Student: The target is flagellar hook-associated protein FlgK: MISSVNSTVSALQAYKTQMAVTSNNVANVNTEGFKKSKASLKEGNNGEVQVDVNRVNTPGHRYQELEDDKLVTKETSNVDLAEEFPQMMTTQHAYEANMKVLQAHDQILGTTLDILG

The starting antibody Fv, numbered sequentially along each chain, is: VH: DVQLVESGGGLVQPGGSRKLSCAASGFTFDNHPMHWVRQAPEMGLEWVAYISILGLWKYYGDTVKGRFTISRDNPKNTLFLQMTSLRSEDTAMYYCARERSFVPGAPDGMDYWGQGTSVTVSS VL: NIMLTQSPSSLAVSAGERVTMSCKSTQSLYYSNYGRTYLAWYQQKPGQSPKLLIYWASTRASGVPDRFTGSGSGTDFTLTINSVQPEDLAVYYCHQQYYGFTFGGGTKLEIK

Folding the sequences together gives this model.
Amino acid sequence: MISSVNSTVSALQAYKTQMAVTSNNVANVNTEGFKKSKASLKEGNNGEVQVDVNRVNTPGHRYQELEDDKLVTKETSNVDLAEEFPQMMTTQHAYEANMKVLQAHDQILGTTLDILG
Amino acid sequence: DVQLVESGGGLVQPGGSRKLSCAASGFTFDNHPMHWVRQAPEMGLEWVAYISILGLWKYYGDTVKGRFTISRDNPKNTLFLQMTSLRSEDTAMYYCARERSFVPGAPDGMDYWGQGTSVTVSS
Amino acid sequence: NIMLTQSPSSLAVSAGERVTMSCKSTQSLYYSNYGRTYLAWYQQKPGQSPKLLIYWASTRASGVPDRFTGSGSGTDFTLTINSVQPEDLAVYYCHQQYYGFTFGGGTKLEIK
Repeated sequence: MISSVNSTVSALQAYKTQMAVTSNNVANVNTEGFKKSKASLKEGNNGEVQVDVNRVNTPGHRYQELEDDKLVTKETSNVDLAEEFPQMMTTQHAYEANMKVLQAHDQILGTTLDILG
Repeated sequence: DVQLVESGGGLVQPGGSRKLSCAASGFTFDNHPMHWVRQAPEMGLEWVAYISILGLWKYYGDTVKGRFTISRDNPKNTLFLQMTSLRSEDTAMYYCARERSFVPGAPDGMDYWGQGTSVTVSS
Repeated sequence: NIMLTQSPSSLAVSAGERVTMSCKSTQSLYYSNYGRTYLAWYQQKPGQSPKLLIYWASTRASGVPDRFTGSGSGTDFTLTINSVQPEDLAVYYCHQQYYGFTFGGGTKLEIK
């Protein structure tokens, strides 16, 4: 019971971090030279969910532009919206699934307390 | 048996407001994301809005964004569409539709649709 | 936004004939993390609500006859009806759920 609740809470926190990373990537899809980040989830020693956030250094596309009558080389963001949006939907579904588990645990605890009262 | 029953349609003047309801039965309502989809007379289908299983995420089609609000009351198995600033272009049959599941690898289509409720926007 | 273009806009065939119709997307609908292609096909008979036929490009929905086959990947998709029946008179819509939720314009199937 308590171990399952702790695992659910840590999963919720991990999914919030994933959503924040995805949102930051999307917000910077047009930012010159931006390198996206990836939030990876793994199981810790006590069944908690741990989050690793790592920058992905894959280059964007290079192009040349005139600035002050000189050619300068610029680089696009490496964000691919086609990859970010399905990840965001998946993370949203997982977040709500864990919220339902937490709500069910809260109802069980409330019932137990009423019995003891 | 899965049932979705829309209500709340009718005639409304331009600039007016209308709230549509969709009553769900025969399934666990809060295990399914829900959609509103509309169809103008003699036209194709246009997706209107999406709501996640707990209502934490909502998405709208570009033509209704800012004017329509989707919501759900999970204890009452009811989906809503609040429409405001209605225009003649909003005249359509409005369907509610159930997304098949919310598991990893979804979405997997809208597998049950209601019969629709008609909204007519005219002076 | 992902746009879906269906062709032809309408066609007429005799019962028993094989029919194909096309749906083209402005970008790939394939998501490698789940190996899924987020394209669905719907049938709408006159005066009725739409009915799901195919999801994930090629998976038949429950209760859909074997004559309906979805195929394609990436950006190019086909719905095939191997032996058209009179009750298949309908408008057929493709729909994507990869980024947003977009319908194609529809293909109207008539039976001669």

Tutor: All structures and binding outcomes here are computer predictions, not measurements.

Student: Would I regret ordering light-chain Gln27Trp + Tyr31Phe?

Tutor: In CDR-L1, Gln27 grazes target Ala82, while Tyr31 rests on target Pro86 and hydrogen-bonds to Gln87. Not really; predicted binding is about unchanged, so the parent sequence stays. Trp27 meets target Leu81 and Ala82, and Phe31 meets target Glu83, Pro86 and Gln87. Added packing may offset the lost hydrogen bonds.

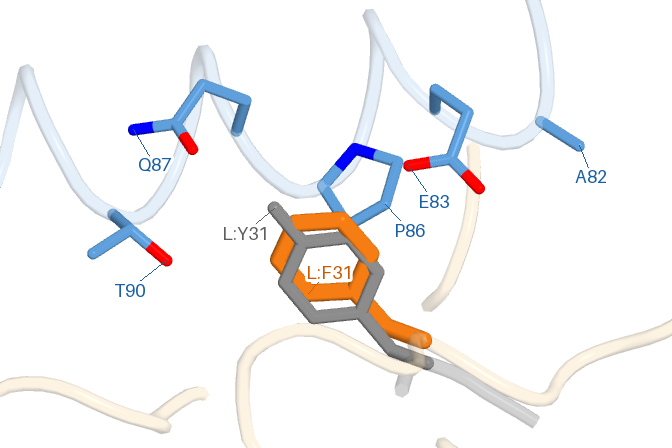
Light-chain Tyr31Phe, old side chain gray and new orange, with target Ala82, Glu83, Pro86, Gln87 and Thr90 in blue. The close-ups each come from a single predicted structure, whose polar contacts are dashed; the text goes by what most predictions agree on, which may be fewer bonds.

Student: Should heavy-chain Tyr50Asp be considered a gain-of-binding variant?

Tutor: This CDR-H2 tyrosine hydrogen-bonds to target His93. No, the variant is predicted to lose binding and is dropped. Aspartate makes no lasting target contact, and may leave a charge poorly accommodated where the ring was.

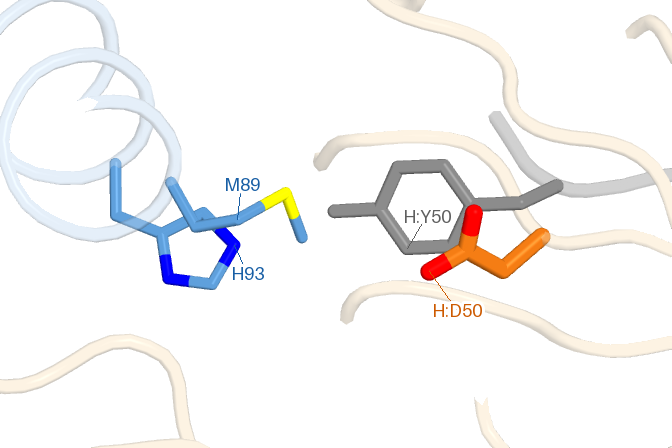
Heavy-chain Tyr50Asp with target Met89 and His93.

Student: Is light-chain Gly100Trp beneficial, detrimental or neutral?

Tutor: Gly100, in CDR-L3, has no consistent target contact. The prediction is beneficial, and Trp100 joins the parent sequence. Its ring lies against target Phe85, probably covering hydrophobic surface that glycine cannot reach. Light-chain Tyr99 also gains target Leu81 and Ala82, and heavy-chain Tyr59 gains target Met88.

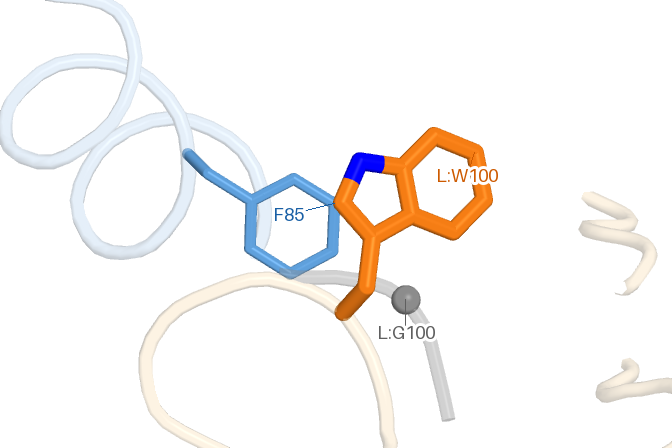
Light-chain Gly100Trp with target Phe85.

Student: What is the binding consequence of heavy-chain Tyr50Val?

Tutor: Tyr50 now touches target Met89 as well as bonding to His93. None, the model predicts, so tyrosine stays. Valine holds neither contact, which suggests aspartate's problem is charge more than the missing ring, although the parent sequences differ.

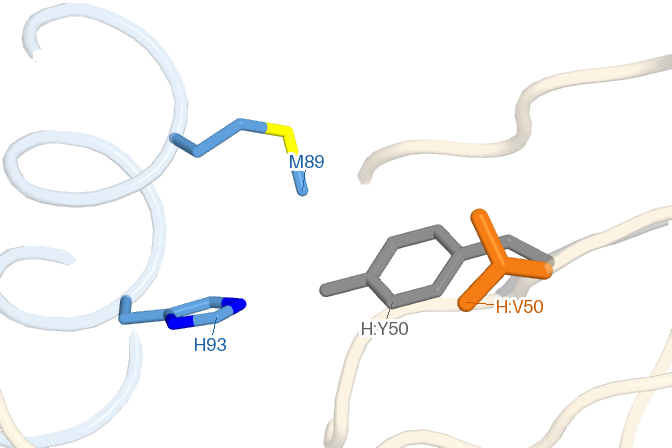
Heavy-chain Tyr50Val with target Met89 and His93.

Student: What happens to affinity with light-chain Tyr98Trp?

Tutor: Tyr98, in CDR-L3, sits against target Ala82 and Pro86 and hydrogen-bonds to Ala82's backbone. Predicted affinity falls, and the mutation is discarded. Tryptophan adds target Leu81 and Glu83 but loses the hydrogen bond, while heavy-chain Ile53 and Tyr59 lose packing. Its bulk may shift the wider interface.

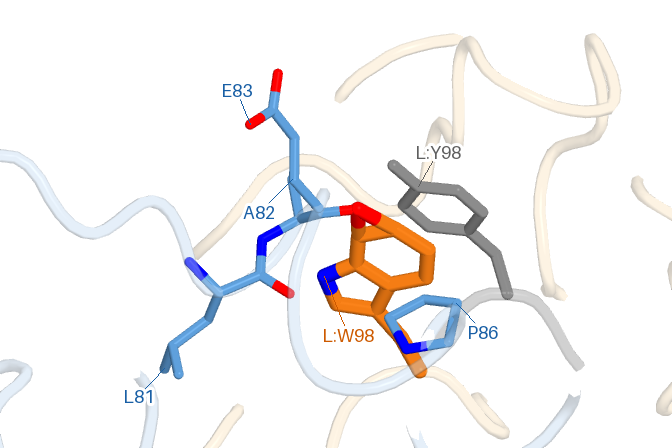
Light-chain Tyr98Trp with target Leu81, Ala82, Glu83 and Pro86.

Student: Would I regret ordering heavy-chain Tyr50Phe + Trp57Lys?

Tutor: Tyr50 contacts target Met89 and His93; Trp57, also in CDR-H2, nestles among target Met19, Gln92, Tyr95 and Glu96. Probably; predicted binding gets far worse, and neither mutation is kept. No reliable bound structure emerges to inspect. Losing the broad tryptophan ring is a plausible cause, but this step cannot separate the mutations.

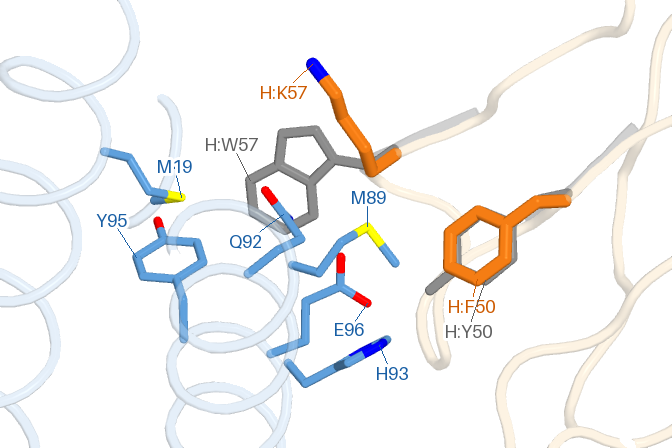
Heavy-chain Tyr50Phe + Trp57Lys with target Met19, Met89, Gln92, His93, Tyr95 and Glu96.

Student: Does heavy-chain Ala106Val count as a gain-of-binding variant?

Tutor: Ala106, in CDR-H3, makes no persistent target contact. Yes, it gains binding in the model, and Val106 enters the parent sequence. Valine has no persistent contact either, so direct packing does not explain this. Elsewhere, heavy-chain Pro33 and Ile53 settle against target His93, and heavy-chain Gly55's backbone bonds to target Glu96. Some contacts disappear, including heavy-chain Tyr50's bond to target His93. The loops may be reseating.

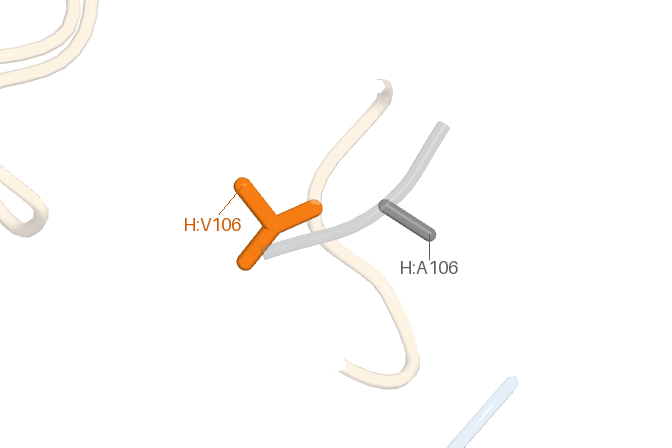
Heavy-chain Ala106Val, with no target residue near enough to draw.

Student: Which label fits heavy-chain Ile53Leu: beneficial, detrimental or neutral?

Tutor: Ile53, in CDR-H2, touches target His93 and Glu96, and its backbone bonds to that glutamate. Neutral, by prediction, so isoleucine stays. Leucine preserves these contacts, as seems reasonable for a similarly sized hydrophobic residue, though heavy-chain Gly105 loses a backbone bond to target His93.

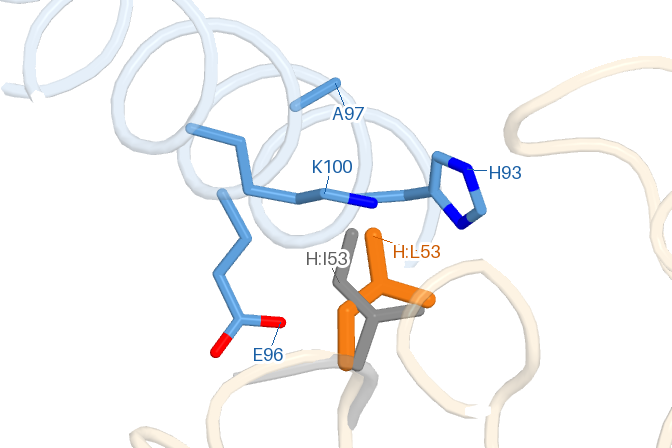
Heavy-chain Ile53Leu with target His93, Glu96, Ala97 and Lys100.

Student: What verdict describes the binding consequence of light-chain Tyr99Asn?

Tutor: Tyr99, in CDR-L3, covers target Leu81, Ala82 and Phe85. Decline, predicted to be large, so tyrosine remains. Asparagine reaches only target Phe85, which light-chain Phe101 stops touching. A small polar side chain probably cannot cover this hydrophobic patch.

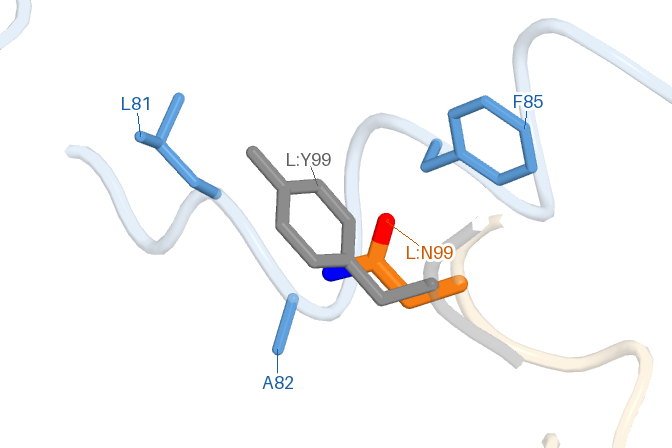
Light-chain Tyr99Asn with target Leu81, Ala82 and Phe85.

Student: How does affinity respond to light-chain Tyr98Asn?

Tutor: Tyr98 still touches target Ala82 and Pro86, with its bond to the alanine's backbone. Computed affinity holds steady, and the parent sequence stays. Asparagine only brushes the target, but light-chain Tyr31 gains packing and Ser32 gains hydrogen bonds with target Glu83, which may compensate.

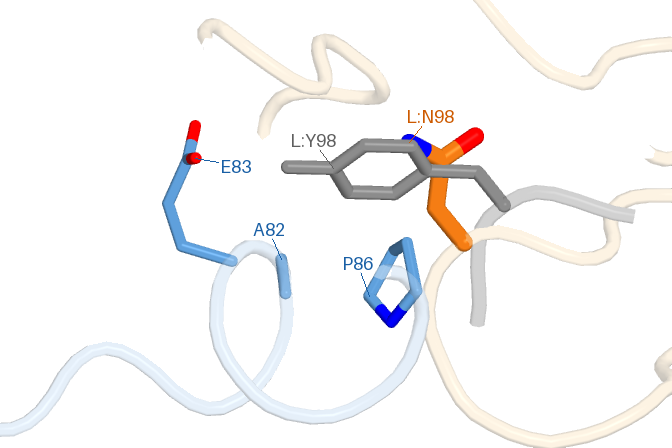
Light-chain Tyr98Asn with target Ala82, Glu83 and Pro86.

Student: Is heavy-chain Ile53Leu + Trp57Lys an order I'd regret?

Tutor: Ile53 contacts target His93 and Glu96, and Trp57 spans target Met19, Gln92, Tyr95 and Glu96. Probably; expected binding is far weaker, and the pair is rejected. Again the model finds no dependable bound arrangement. Because Ile53Leu alone is neutral, Trp57Lys is the likely cause: flexible, charged lysine is a poor substitute for a flat ring, even near a glutamate.

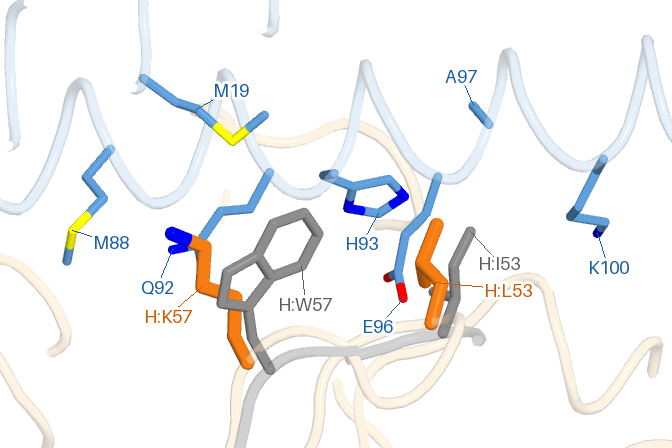
Heavy-chain Ile53Leu + Trp57Lys laid onto the earlier design's pose, with target Met19, Met88, Gln92, His93, Glu96, Ala97 and Lys100.

Student: Should I call heavy-chain Ser52Thr a gain-of-binding variant?

Tutor: Ser52, in CDR-H2, hydrogen-bonds to target Glu96. No, the predicted effect is neutral, and serine stays. Threonine makes the same bond, presumably because it keeps a hydroxyl and its extra methyl fits.

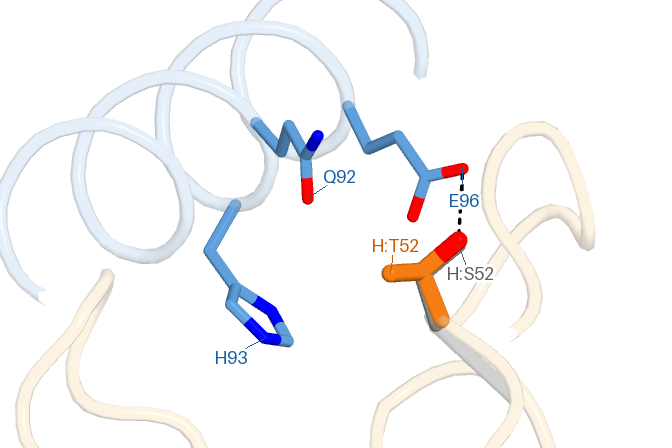
Heavy-chain Ser52Thr with target Gln92, His93 and Glu96.

Student: Choose a label for heavy-chain Ser52His + Tyr59Leu: beneficial, detrimental or neutral.

Tutor: Ser52 bonds to target Glu96; Tyr59, in the same loop, leans on target Met89 and bonds to Gln92. Strongly detrimental in the prediction, so neither is kept. His52 touches target Gln92, His93 and Glu96, but bonds to His93 instead of the glutamate. Leu59 contacts only target Phe85. Heavy-chain Gly55 loses its bond to target Glu96, and heavy-chain Trp57 leaves target Met19. The loop seems displaced, though either mutation could be responsible.

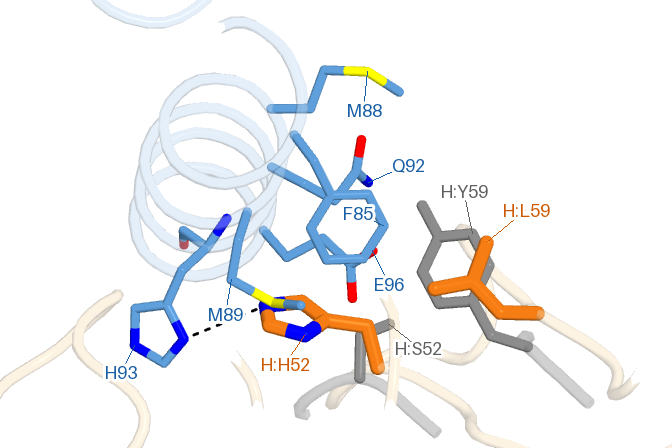
Heavy-chain Ser52His + Tyr59Leu with target Phe85, Met88, Met89, Gln92, His93 and Glu96.

Student: What is the binding consequence of light-chain Tyr31Val + Tyr98Thr?

Tutor: Both tyrosines touch target Pro86; Tyr31 bonds to target Gln87, and Tyr98 touches and bonds to target Ala82. Improvement is predicted, and both mutations are kept. Val31 meets target Glu83 and Pro86, and Thr98 meets target Ala82. Light-chain Ser32 and Asn33 gain hydrogen bonds to target Glu83, while some heavy-chain contacts with target His93 vanish. Smaller side chains may let CDR-L1 approach the glutamate, echoing Tyr98Asn, but neither mutation earns the credit alone.

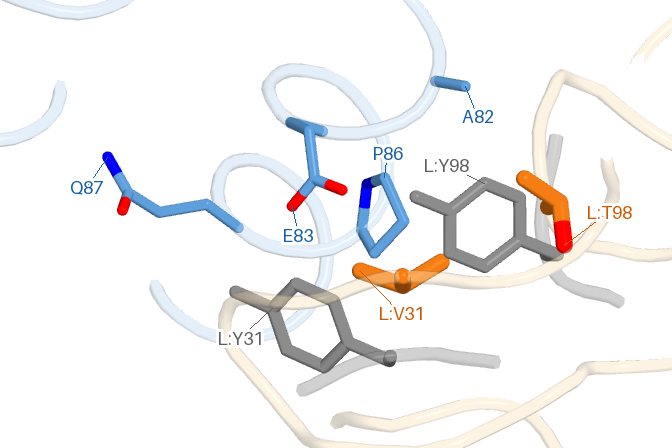
Light-chain Tyr31Val + Tyr98Thr with target Ala82, Glu83, Pro86 and Gln87.

Student: Which design is best overall?

Tutor: The one carrying heavy-chain Ala106Val and light-chain Tyr31Val + Tyr98Thr + Gly100Trp. It is predicted to bind far better than the start, with a confidently modelled interface. Its sequence is: VH: DVQLVESGGGLVQPGGSRKLSCAASGFTFDNHPMHWVRQAPEMGLEWVAYISILGLWKYYGDTVKGRFTISRDNPKNTLFLQMTSLRSEDTAMYYCARERSFVPGVPDGMDYWGQGTSVTVSS VL: NIMLTQSPSSLAVSAGERVTMSCKSTQSLYVSNYGRTYLAWYQQKPGQSPKLLIYWASTRASGVPDRFTGSGSGTDFTLTINSVQPEDLAVYYCHQQTYWFTFGGGTKLEIK

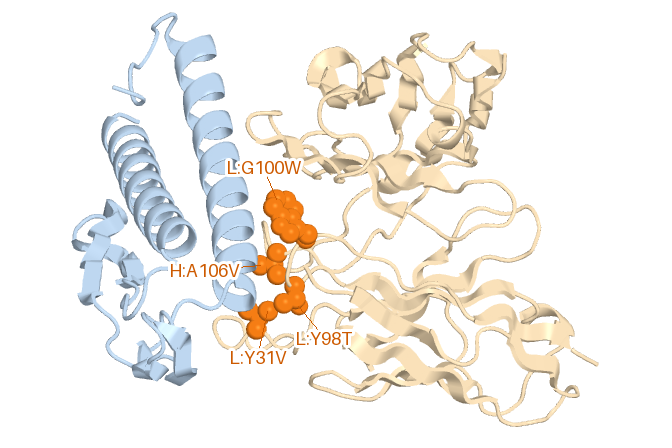
The final complex, target pale blue and binder pale orange, with side chains that differ from the start as orange spheres.

Student: What does this target want from a binder?

Tutor: The predictions favor gripping its helical stretch from Leu81 to Lys100. On the heavy chain, that means a small hydroxyl residue at 52 and the backbone of 53 to 56 bonding to target Glu96, with Trp57 packed alongside. Heavy-chain Tyr59 holds target Met89 and Gln92, while heavy-chain Asp30 and Asn31, never varied, engage target Lys100. Valine is favored at heavy-chain 106, where it ultimately touches target Thr90.

On the light chain, they favor large aromatics at 99 and 100 over the target's Leu81 and Phe85 patch, and compact residues at 31 and 98 together, with Ser32 and Asn33 bonding to target Glu83. They argue against tryptophan at light-chain 98 or asparagine at 99, and against heavy-chain Asp50, Lys57, or His52 paired with Leu59.